# Substitutions in a minibinder against a Glycomyces family I36 peptidase inhibitor

The starting design is a 71-residue minibinder that lays its first β-strand alongside a strand of its target, a peptidase inhibitor of family I36 from Glycomyces. All structures and effects on binding described here are computed predictions rather than measurements.

Target sequence: MAVLLAAGALALPSPATAGGVNYTMSCDDWWSGVSTTNGDDYGETVRWRSRFTSCGEHYAWVNVYYSNSSGSGSTGKKRSTTAATVGNQVTVRFYRNGVDKSWHSGCSSGCHTEWTYA

Starting binder sequence: DDDDRRVRVTVEVFRDGRLVATVEIDEDDPDPDDGGRVRFVSARTDDGRRTYDAADFEGFTVDEVLARVLA

This is the structural model for those sequences.
Amino acid sequence: MAVLLAAGALALPSPATAGGVNYTMSCDDWWSGVSTTNGDDYGETVRWRSRFTSCGEHYAWVNVYYSNSSGSGSTGKKRSTTAATVGNQVTVRFYRNGVDKSWHSGCSSGCHTEWTYA
Amino acid sequence: DDDDRRVRVTVEVFRDGRLVATVEIDEDDPDPDDGGRVRFVSARTDDGRRTYDAADFEGFTVDEVLARVLA
Repeated sequence: MAVLLAAGALALPSPATAGGVNYTMSCDDWWSGVSTTNGDDYGETVRWRSRFTSCGEHYAWVNVYYSNSSGSGSTGKKRSTTAATVGNQVTVRFYRNGVDKSWHSGCSSGCHTEWTYA
Repeated sequence: DDDDRRVRVTVEVFRDGRLVATVEIDEDDPDPDDGGRVRFVSARTDDGRRTYDAADFEGFTVDEVLARVLA
């Protein structure tokens, strides 16, 4: 149930954009998350540091929830192995057939988190 | 490779708004709650045309890989 529906075929249960969310941190960095079954099935988190950031360095993480012919479950929290720093962008993506939703943050601790729905 | 259970981490490095290096890393540990081991997949530079594979970085941490590729 997306507020900004550009494609009427997608049914999103949350107010996020079609299959994704964006979050701007008070310290001026941002991150995004998405779940999708369009093409490949995956959940993904991207973290970017603003050039004017007052944020600490953080890794991004995603936990993907799935249902397929082998059963249902979650992947556990998977994290980037490198923190986002000024001048780079860090992406962590977990592929899993049958993605239903995923849980995200671009922040390592003390974090705002969001769900996305495929 | 089985995309059903792969984790991929990508680091893209920009200088003056231009992509200058990409490092891709896969995790090949099948237990999602165990943290897994890092497996280096590839790295390249735009201007140097250098490419690397897993044998070039046996035993390196991700930070050591990035330092070498971006030096």

Binder Arg6, Arg8, Thr10, Glu12 and Phe14 form backbone hydrogen bonds with target Tyr95, Arg93, Thr91, Gln89 and Gly87, respectively. Along this ladder, binder Arg5 rests against target Arg96, binder Arg6 against target Tyr95, and binder Val7 against target Phe94. Further on, binder Val9 meets target Ser80 and Val92, and binder Phe14 meets target Trp48. From the binder's helix, Val62 touches target Thr81.

All substitutions are in the binder. Each variant is made from, and compared with, the current lead, initially the starting design.

## 1. Arg5Lys, Phe14Leu and Glu27Asp

Think of Arg5Lys, Phe14Leu and Glu27Asp together as a predicted downgrade to binding. In the lead, binder Arg5 and Phe14 lie against target Arg96 and Trp48, while Glu27, on the binder's second strand, has no stable partner. The variant cannot be placed reliably on the target, so its contacts offer no explanation.

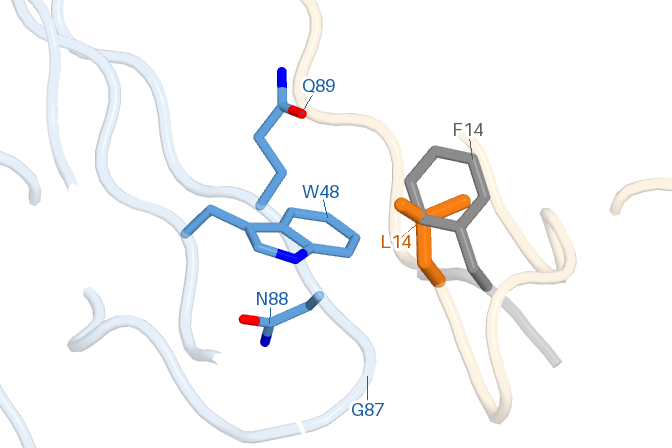
Phe14Leu is overlaid on the lead's pose near target Trp48, Gly87, Asn88 and Gln89, with the old side chain gray, the new one orange and target residues blue. Each close-up shows one of several predicted models, with close polar atoms joined by dashes; a bond that most other predictions lack is treated as absent in the text.

## 2. Phe14Leu

What Phe14Leu alone does to predicted binding is weaken it. Again no dependable binding arrangement emerges. Leucine remains hydrophobic but lacks the broad aromatic face that phenylalanine presents to target Trp48, which may help hold this end of the strand.

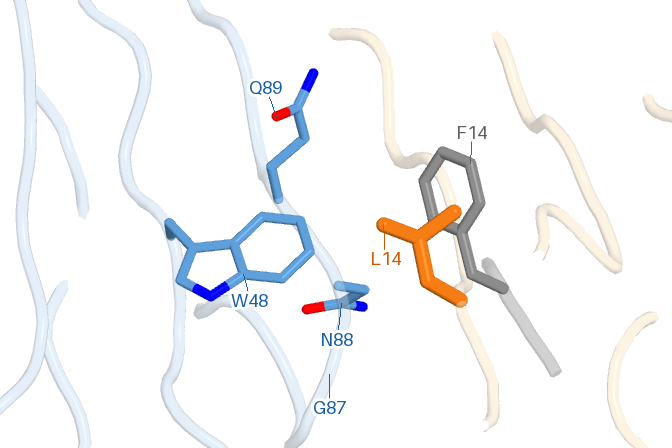
Phe14Leu is shown with target Trp48, Gly87, Asn88 and Gln89.

## 3. Thr10Ile, Glu12Asn and Glu27Gln

Our model estimates that Thr10Ile, Glu12Asn and Glu27Gln together boost binding. Binder Ile10 keeps the backbone bond to target Thr91 and adds packing against it. Binder Asn12 retains its pairing with target Gln89, gains packing and another hydrogen bond there, and also bonds to the backbone of target Asn88. Binder Phe14 trades target Trp48 for Asn88, while binder Gln27 has no persistent contact.

A larger nonpolar group and a shorter, neutral amide plausibly fit the neighbouring strand better, although neither is tested alone. All three substitutions pass into the new lead.

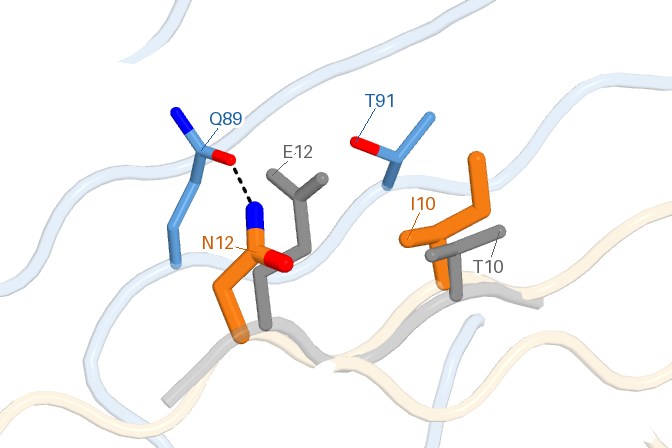
Glu12Asn and Thr10Ile are shown with target Gln89 and Thr91.

## 4. Arg5Phe, Arg6Val and Phe14Ser

Arg5Phe, Arg6Val and Phe14Ser amount to a large predicted downgrade. The replaced residues lie against target Arg96, Tyr95 and Asn88, respectively, and the variant's position on the target is uncertain. Disturbing both ends of the paired segment may loosen it, but the individual effects cannot be separated.

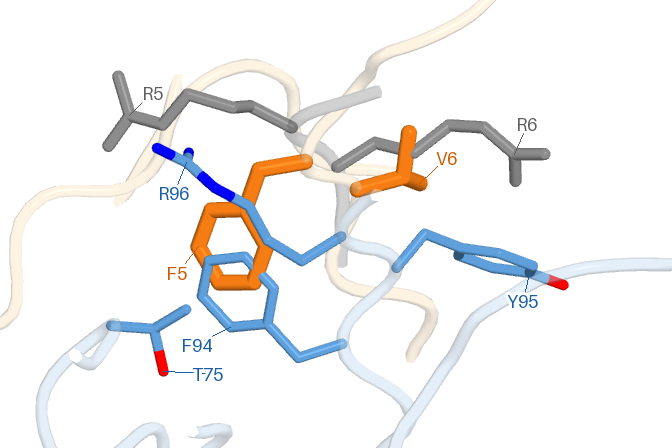
Arg5Phe and Arg6Val are overlaid on the lead's pose near target Phe94, Tyr95 and Arg96.

## 5. Arg6Leu

What Arg6Leu does to modelled binding is weaken it sharply. Binder Arg6 both pairs with the backbone of target Tyr95 and leans against that residue, whereas the leucine variant yields no trustworthy complex. Leucine has the same backbone groups, so the loss probably reflects arginine's reach or positive charge, both of which suit an aromatic neighbour.

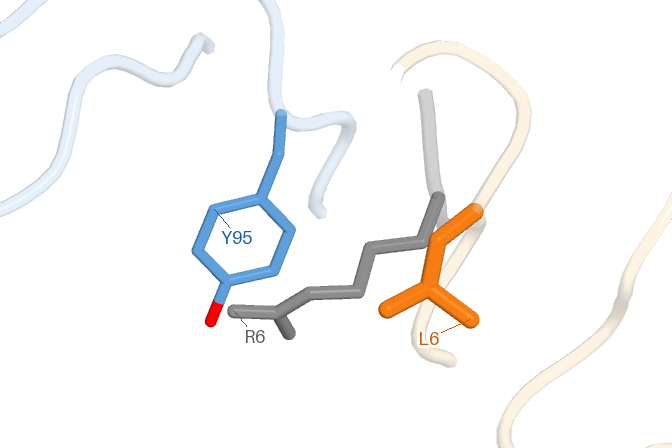
Arg6Leu is shown with target Tyr95.

## 6. Arg5Tyr

Our model estimates that Arg5Tyr greatly diminishes binding. Binder Arg5, in the loop before the first strand, touches target Arg96 despite their shared positive charge. Tyrosine removes that repulsion, yet the binder no longer docks convincingly. A bulky, rigid ring may fit here less well than a flexible chain.

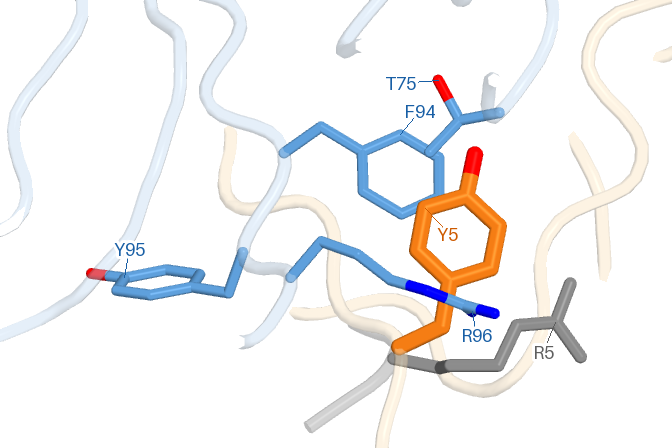
Arg5Tyr is overlaid on the lead's pose near target Phe94, Tyr95 and Arg96.

## 7. Arg5Met, Val7Met and Val9Ile

Think of Arg5Met, Val7Met and Val9Ile as a joint upgrade to predicted binding. Binder Met5 keeps the contact with target Arg96, without the like charge, and also reaches target Phe94. Binder Met7 stays against target Phe94 while exchanging target Lys78 for Val92. Binder Ile9 touches target Val92 as well as Ser80.

Fuller coverage of this hydrophobic patch likely outweighs the contacts lost from binder Asp4 to target Tyr95 and from binder Asn12 and Phe14 to target Asn88. The gain belongs to the set, and this variant becomes the current lead.

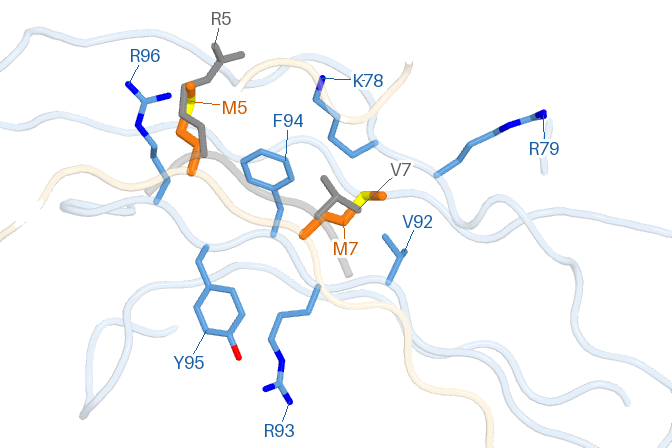
Val7Met and Arg5Met are shown with target Lys78, Val92, Phe94 and Arg96.

## 8. Ile9Ser

The computed effect of Ile9Ser is to weaken binding severely. Binder Ile9 sits against target Ser80 and Val92, and with serine no reliable placement is found. A small polar side chain presumably fails to cover a surface that both valine and isoleucine can reach.

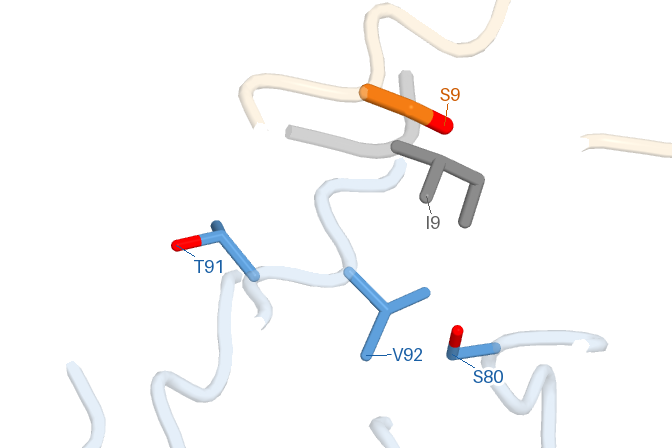
Ile9Ser is overlaid on the lead's pose near target Ser80, Thr91 and Val92.

## 9. Asp3Thr, Met7Gln and Arg8Tyr

Our model estimates that Asp3Thr, Met7Gln and Arg8Tyr strongly diminish binding. In the lead, binder Asp3 forms a salt bridge with target Arg96 and a hydrogen bond with target Asn68. Binder Met7 covers target Val92 and Phe94, and binder Arg8 hydrogen-bonds to target Tyr95.

The variant has no well-defined bound position. Losing the acid and putting an amide on the hydrophobic patch may cost more than is gained by removing the positive charge near target Arg93.

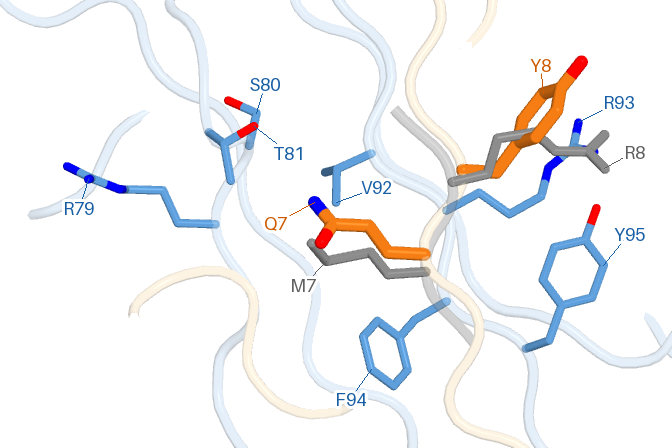
Met7Gln and Arg8Tyr are shown with target Val92, Arg93, Phe94 and Tyr95.

## 10. Phe14Arg

Phe14Arg is best read as a major downgrade to predicted binding. In this lead, binder Phe14 makes only a backbone hydrogen bond to target Asn88, so its contacts do not explain why the variant cannot be positioned reliably. The result does agree with Phe14Leu in suggesting a preference for phenylalanine.

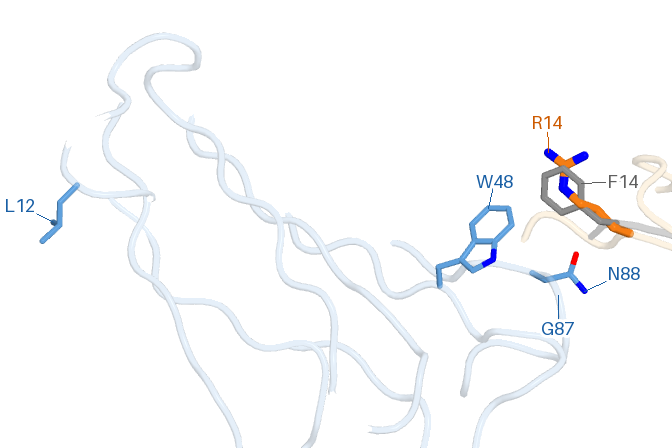
Phe14Arg is shown with target Trp48, Gly87 and Asn88.

## 11. Val11Tyr

What Val11Tyr does to predicted binding is strengthen it. Val11, on the binder's first strand, only grazes target Thr82, Gln89 and Val90. Tyrosine settles against target Thr82, Ala84, Asn88 and Val90 and hydrogen-bonds to both the backbone and side chain of target Thr85. Its ring appears to fill space beside this loop while carrying a hydroxyl to polar partners.

Elsewhere, binder Asp3 and Gln27 gain hydrogen bonds to target Asn97 and Thr81, respectively. The substitution is carried forward in the current lead.

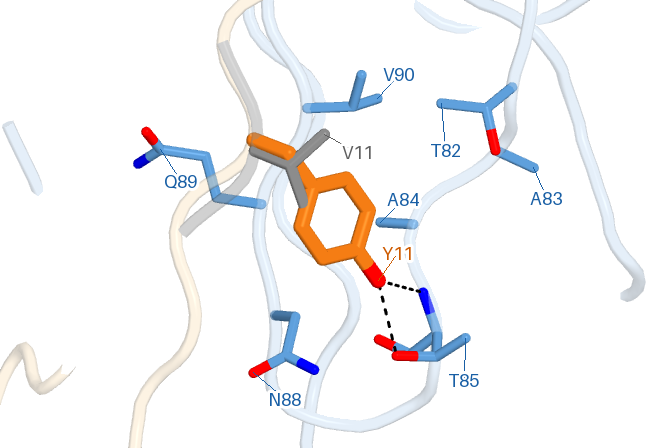
Val11Tyr is shown with target Thr82, Ala84, Thr85, Asn88 and Val90.

## 12. Asp2Asn, Asp4Glu and Pro30Trp

Our model estimates that Asp2Asn, Asp4Glu and Pro30Trp greatly reduce binding. Binder loop positions 2 and 30 lose their backbone hydrogen bonds to target Asn97 and Lys78, and the binder shifts. Binder Glu4 replaces a backbone bond to target Arg96 with a salt bridge and touches target Asn97. Meanwhile, binder Asp3 loses its links to target Asn68, Arg96 and Asn97. The new salt bridge seems a poor exchange for that network.

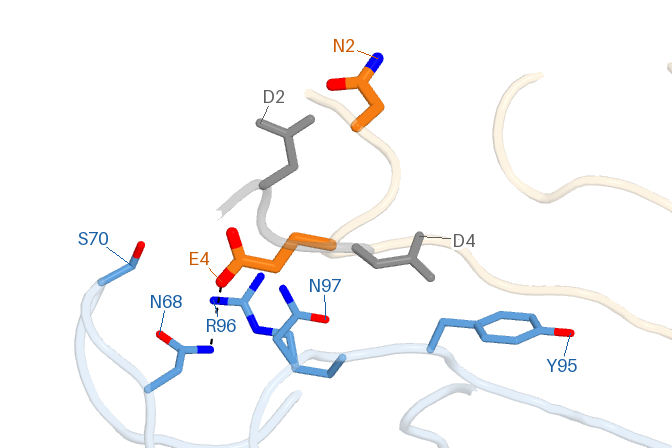
Asp4Glu and Asp2Asn are shown with target Asn68, Arg96 and Asn97.

## 13. Asp2Leu, Phe14Tyr and Asp34Asn

Think of Asp2Leu, Phe14Tyr and Asp34Asn as a steep predicted downgrade. Binder Tyr14 preserves the contacts with target Trp48 and Asn88 that phenylalanine makes in this lead. Binder Leu2, however, loses the bond to target Asn97, and binder Asn34 loses a salt bridge with target Arg79. The network around binder Asp3 also disappears. These changes point toward the loop substitutions, although none is isolated.

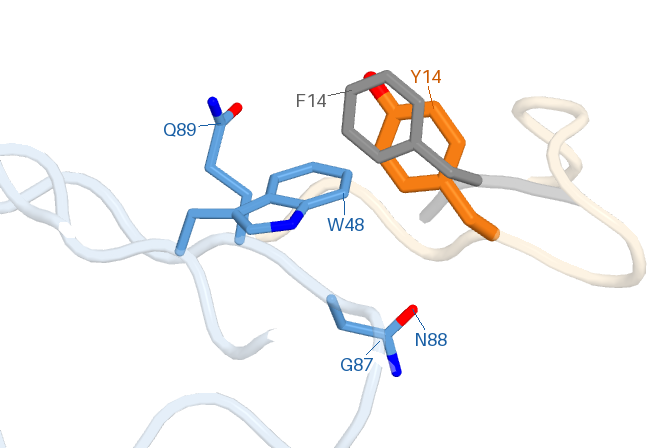
Phe14Tyr is shown with target Trp48, Gly87, Asn88 and Gln89.

## 14. Ile10Leu, Asn12Asp and Asp29Glu

Together, Ile10Leu, Asn12Asp and Asp29Glu are expected to weaken binding severely. In the lead, binder Ile10 and Asn12 pair with target Thr91 and Gln89, while binder Asp29 forms a salt bridge with target Lys78 and touches target Phe94. The variant gives no credible bound arrangement. Though conservative, these substitutions remove strand-favoring β-branching, restore a negative charge at position 12 and lengthen a loop acid, any of which could contribute.

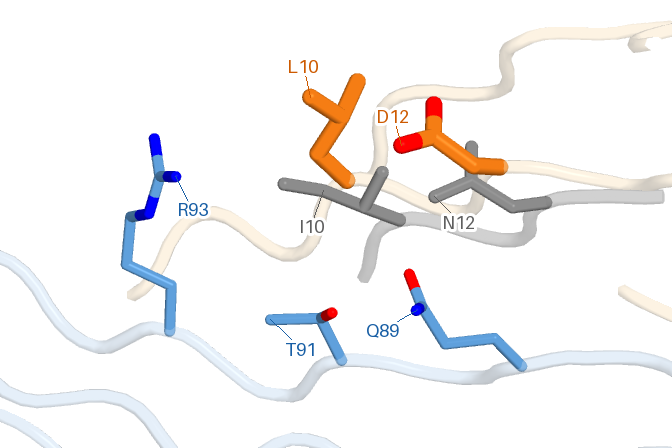
Asn12Asp and Ile10Leu are overlaid on the lead's pose near target Gln89, Thr91 and Arg93.

## 15. Tyr11Asn

Our model estimates that Tyr11Asn sharply diminishes binding. Asparagine merely brushes target Gln89 and Val90, giving up the ring's packing and the bonds to target Thr85. Hydrogen bonds from binder Asp2 and Asp3 to target Asn97, and from binder Gln27 to target Thr81, also vanish. The amide can form hydrogen bonds but is probably too short to reach tyrosine's partners.

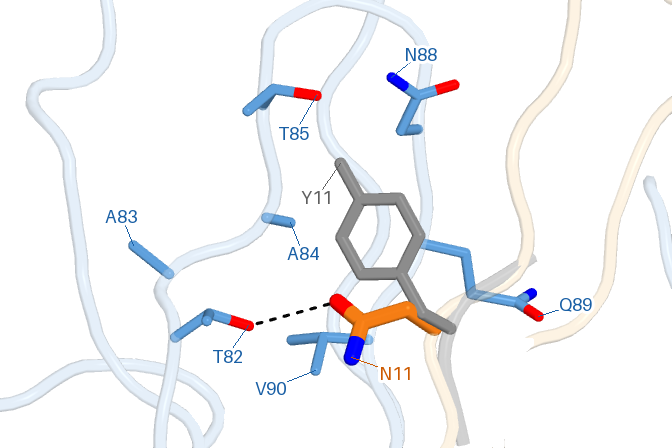
Tyr11Asn is shown with target Thr82, Thr85, Gln89 and Val90.

## 16. Gln27Tyr, Asp34Tyr and Val62Leu

Gln27Tyr, Asp34Tyr and Val62Leu represent a large downgrade to computed binding. Binder Tyr27 touches target Thr81 without glutamine's hydrogen bond, and binder Tyr34 loses the salt bridge to target Arg79. Binder Leu62 keeps target Thr82 but loses Thr81.

Binder Asp33 picks up target Arg79 and binder Pro30 meets target Phe94. However, binder Asp29 leaves target Lys78 and Phe94, and binder Leu66 leaves target Thr82. The replacement contacts apparently do not compensate.

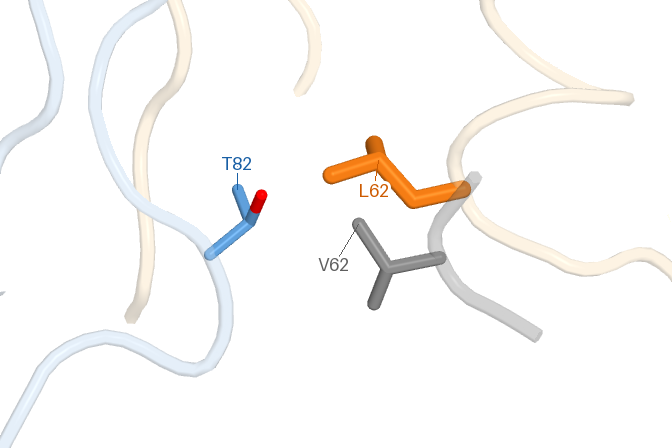
Val62Leu is shown with target Thr82, with the old binder overlaid on the new pose.

## 17. Asp4Leu, Gln27His and Asp34Thr

What Asp4Leu, Gln27His and Asp34Thr do to predicted binding is weaken it greatly. Binder Leu4 only skims the surface where aspartate pairs with the backbone of target Arg96. Binder His27 and Thr34 disengage from target Thr81 and Arg79, and binder Asp3 loses its bond to target Asn97. The cost plausibly reflects these accumulated polar losses.

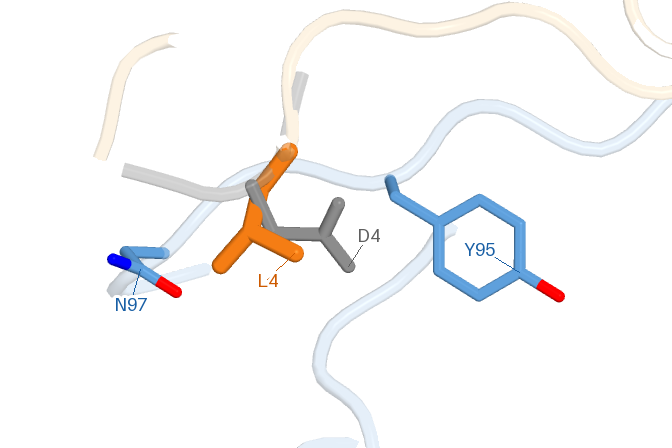
Asp4Leu is shown with target Tyr95 and Asn97.

## 18. Tyr11His

Our model estimates that Tyr11His strongly diminishes binding. Histidine still meets target Val90 and hydrogen-bonds to target Thr82, but loses target Ala84, Thr85 and Asn88. Binder Met7 and Phe14 gain contacts, while binder Gln27, Asp29 and Val62 lose some. Aromatic character alone seems insufficient without tyrosine's length and terminal hydroxyl.

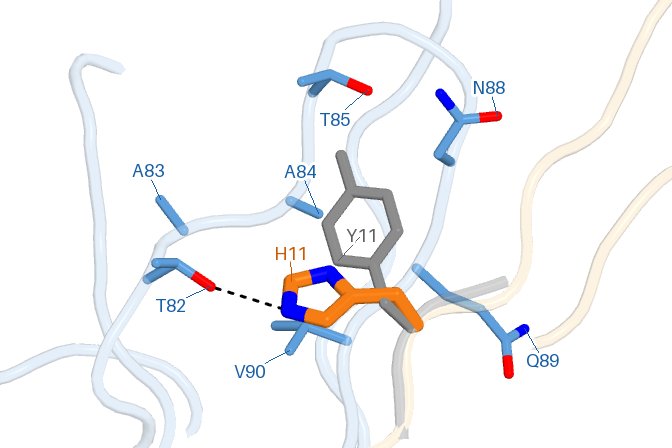
Tyr11His is shown with target Thr82, Ala84, Thr85, Asn88 and Val90.

## The best design

Variant 11 is the best overall, carrying Arg5Met, Val7Met, Val9Ile, Thr10Ile, Val11Tyr, Glu12Asn and Glu27Gln. Its interface is modelled with confidence, and its predicted binding is far better than that of the starting design.

Final binder sequence: DDDDMRMRIIYNVFRDGRLVATVEIDQDDPDPDDGGRVRFVSARTDDGRRTYDAADFEGFTVDEVLARVLA

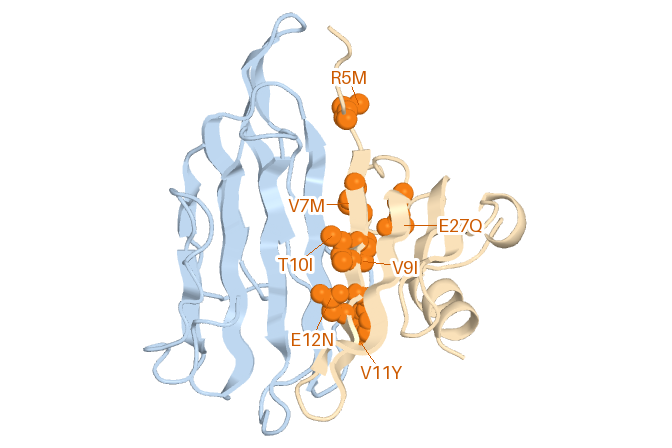
The whole final complex is shown with the target pale blue, the binder pale orange and side chains that differ from the start as orange spheres.

## What this target wants from a binder

The predictions favor a binder strand paired along target Gln89 to Tyr95, with nonpolar side chains covering target Val92 and Phe94. Binder Met5, Met7 and Ile9 provide this cover as a group. The clearest single gain comes from binder Tyr11, which packs beside the target loop and reaches target Thr85. Binder Ile10 and Asn12 are favored opposite target Thr91 and Gln89, though only tested in combination. Binder Arg6 is worth keeping beside target Tyr95, as is binder Phe14 near target Trp48.

Around the strand, the predictions favor binder aspartates at positions 3, 29 and 34, facing target Arg96, Lys78 and Arg79. They also favor retaining binder Asp2, Asp4, Gln27 and Val62. All of this peripheral evidence comes from combined substitutions.

The predictions disfavor tyrosine at binder position 5, leucine at 6, serine at 9, shorter replacements for tyrosine at 11, and leucine or arginine at 14. They also argue against combinations that disturb the binder's acidic loops, even when new contacts appear in exchange.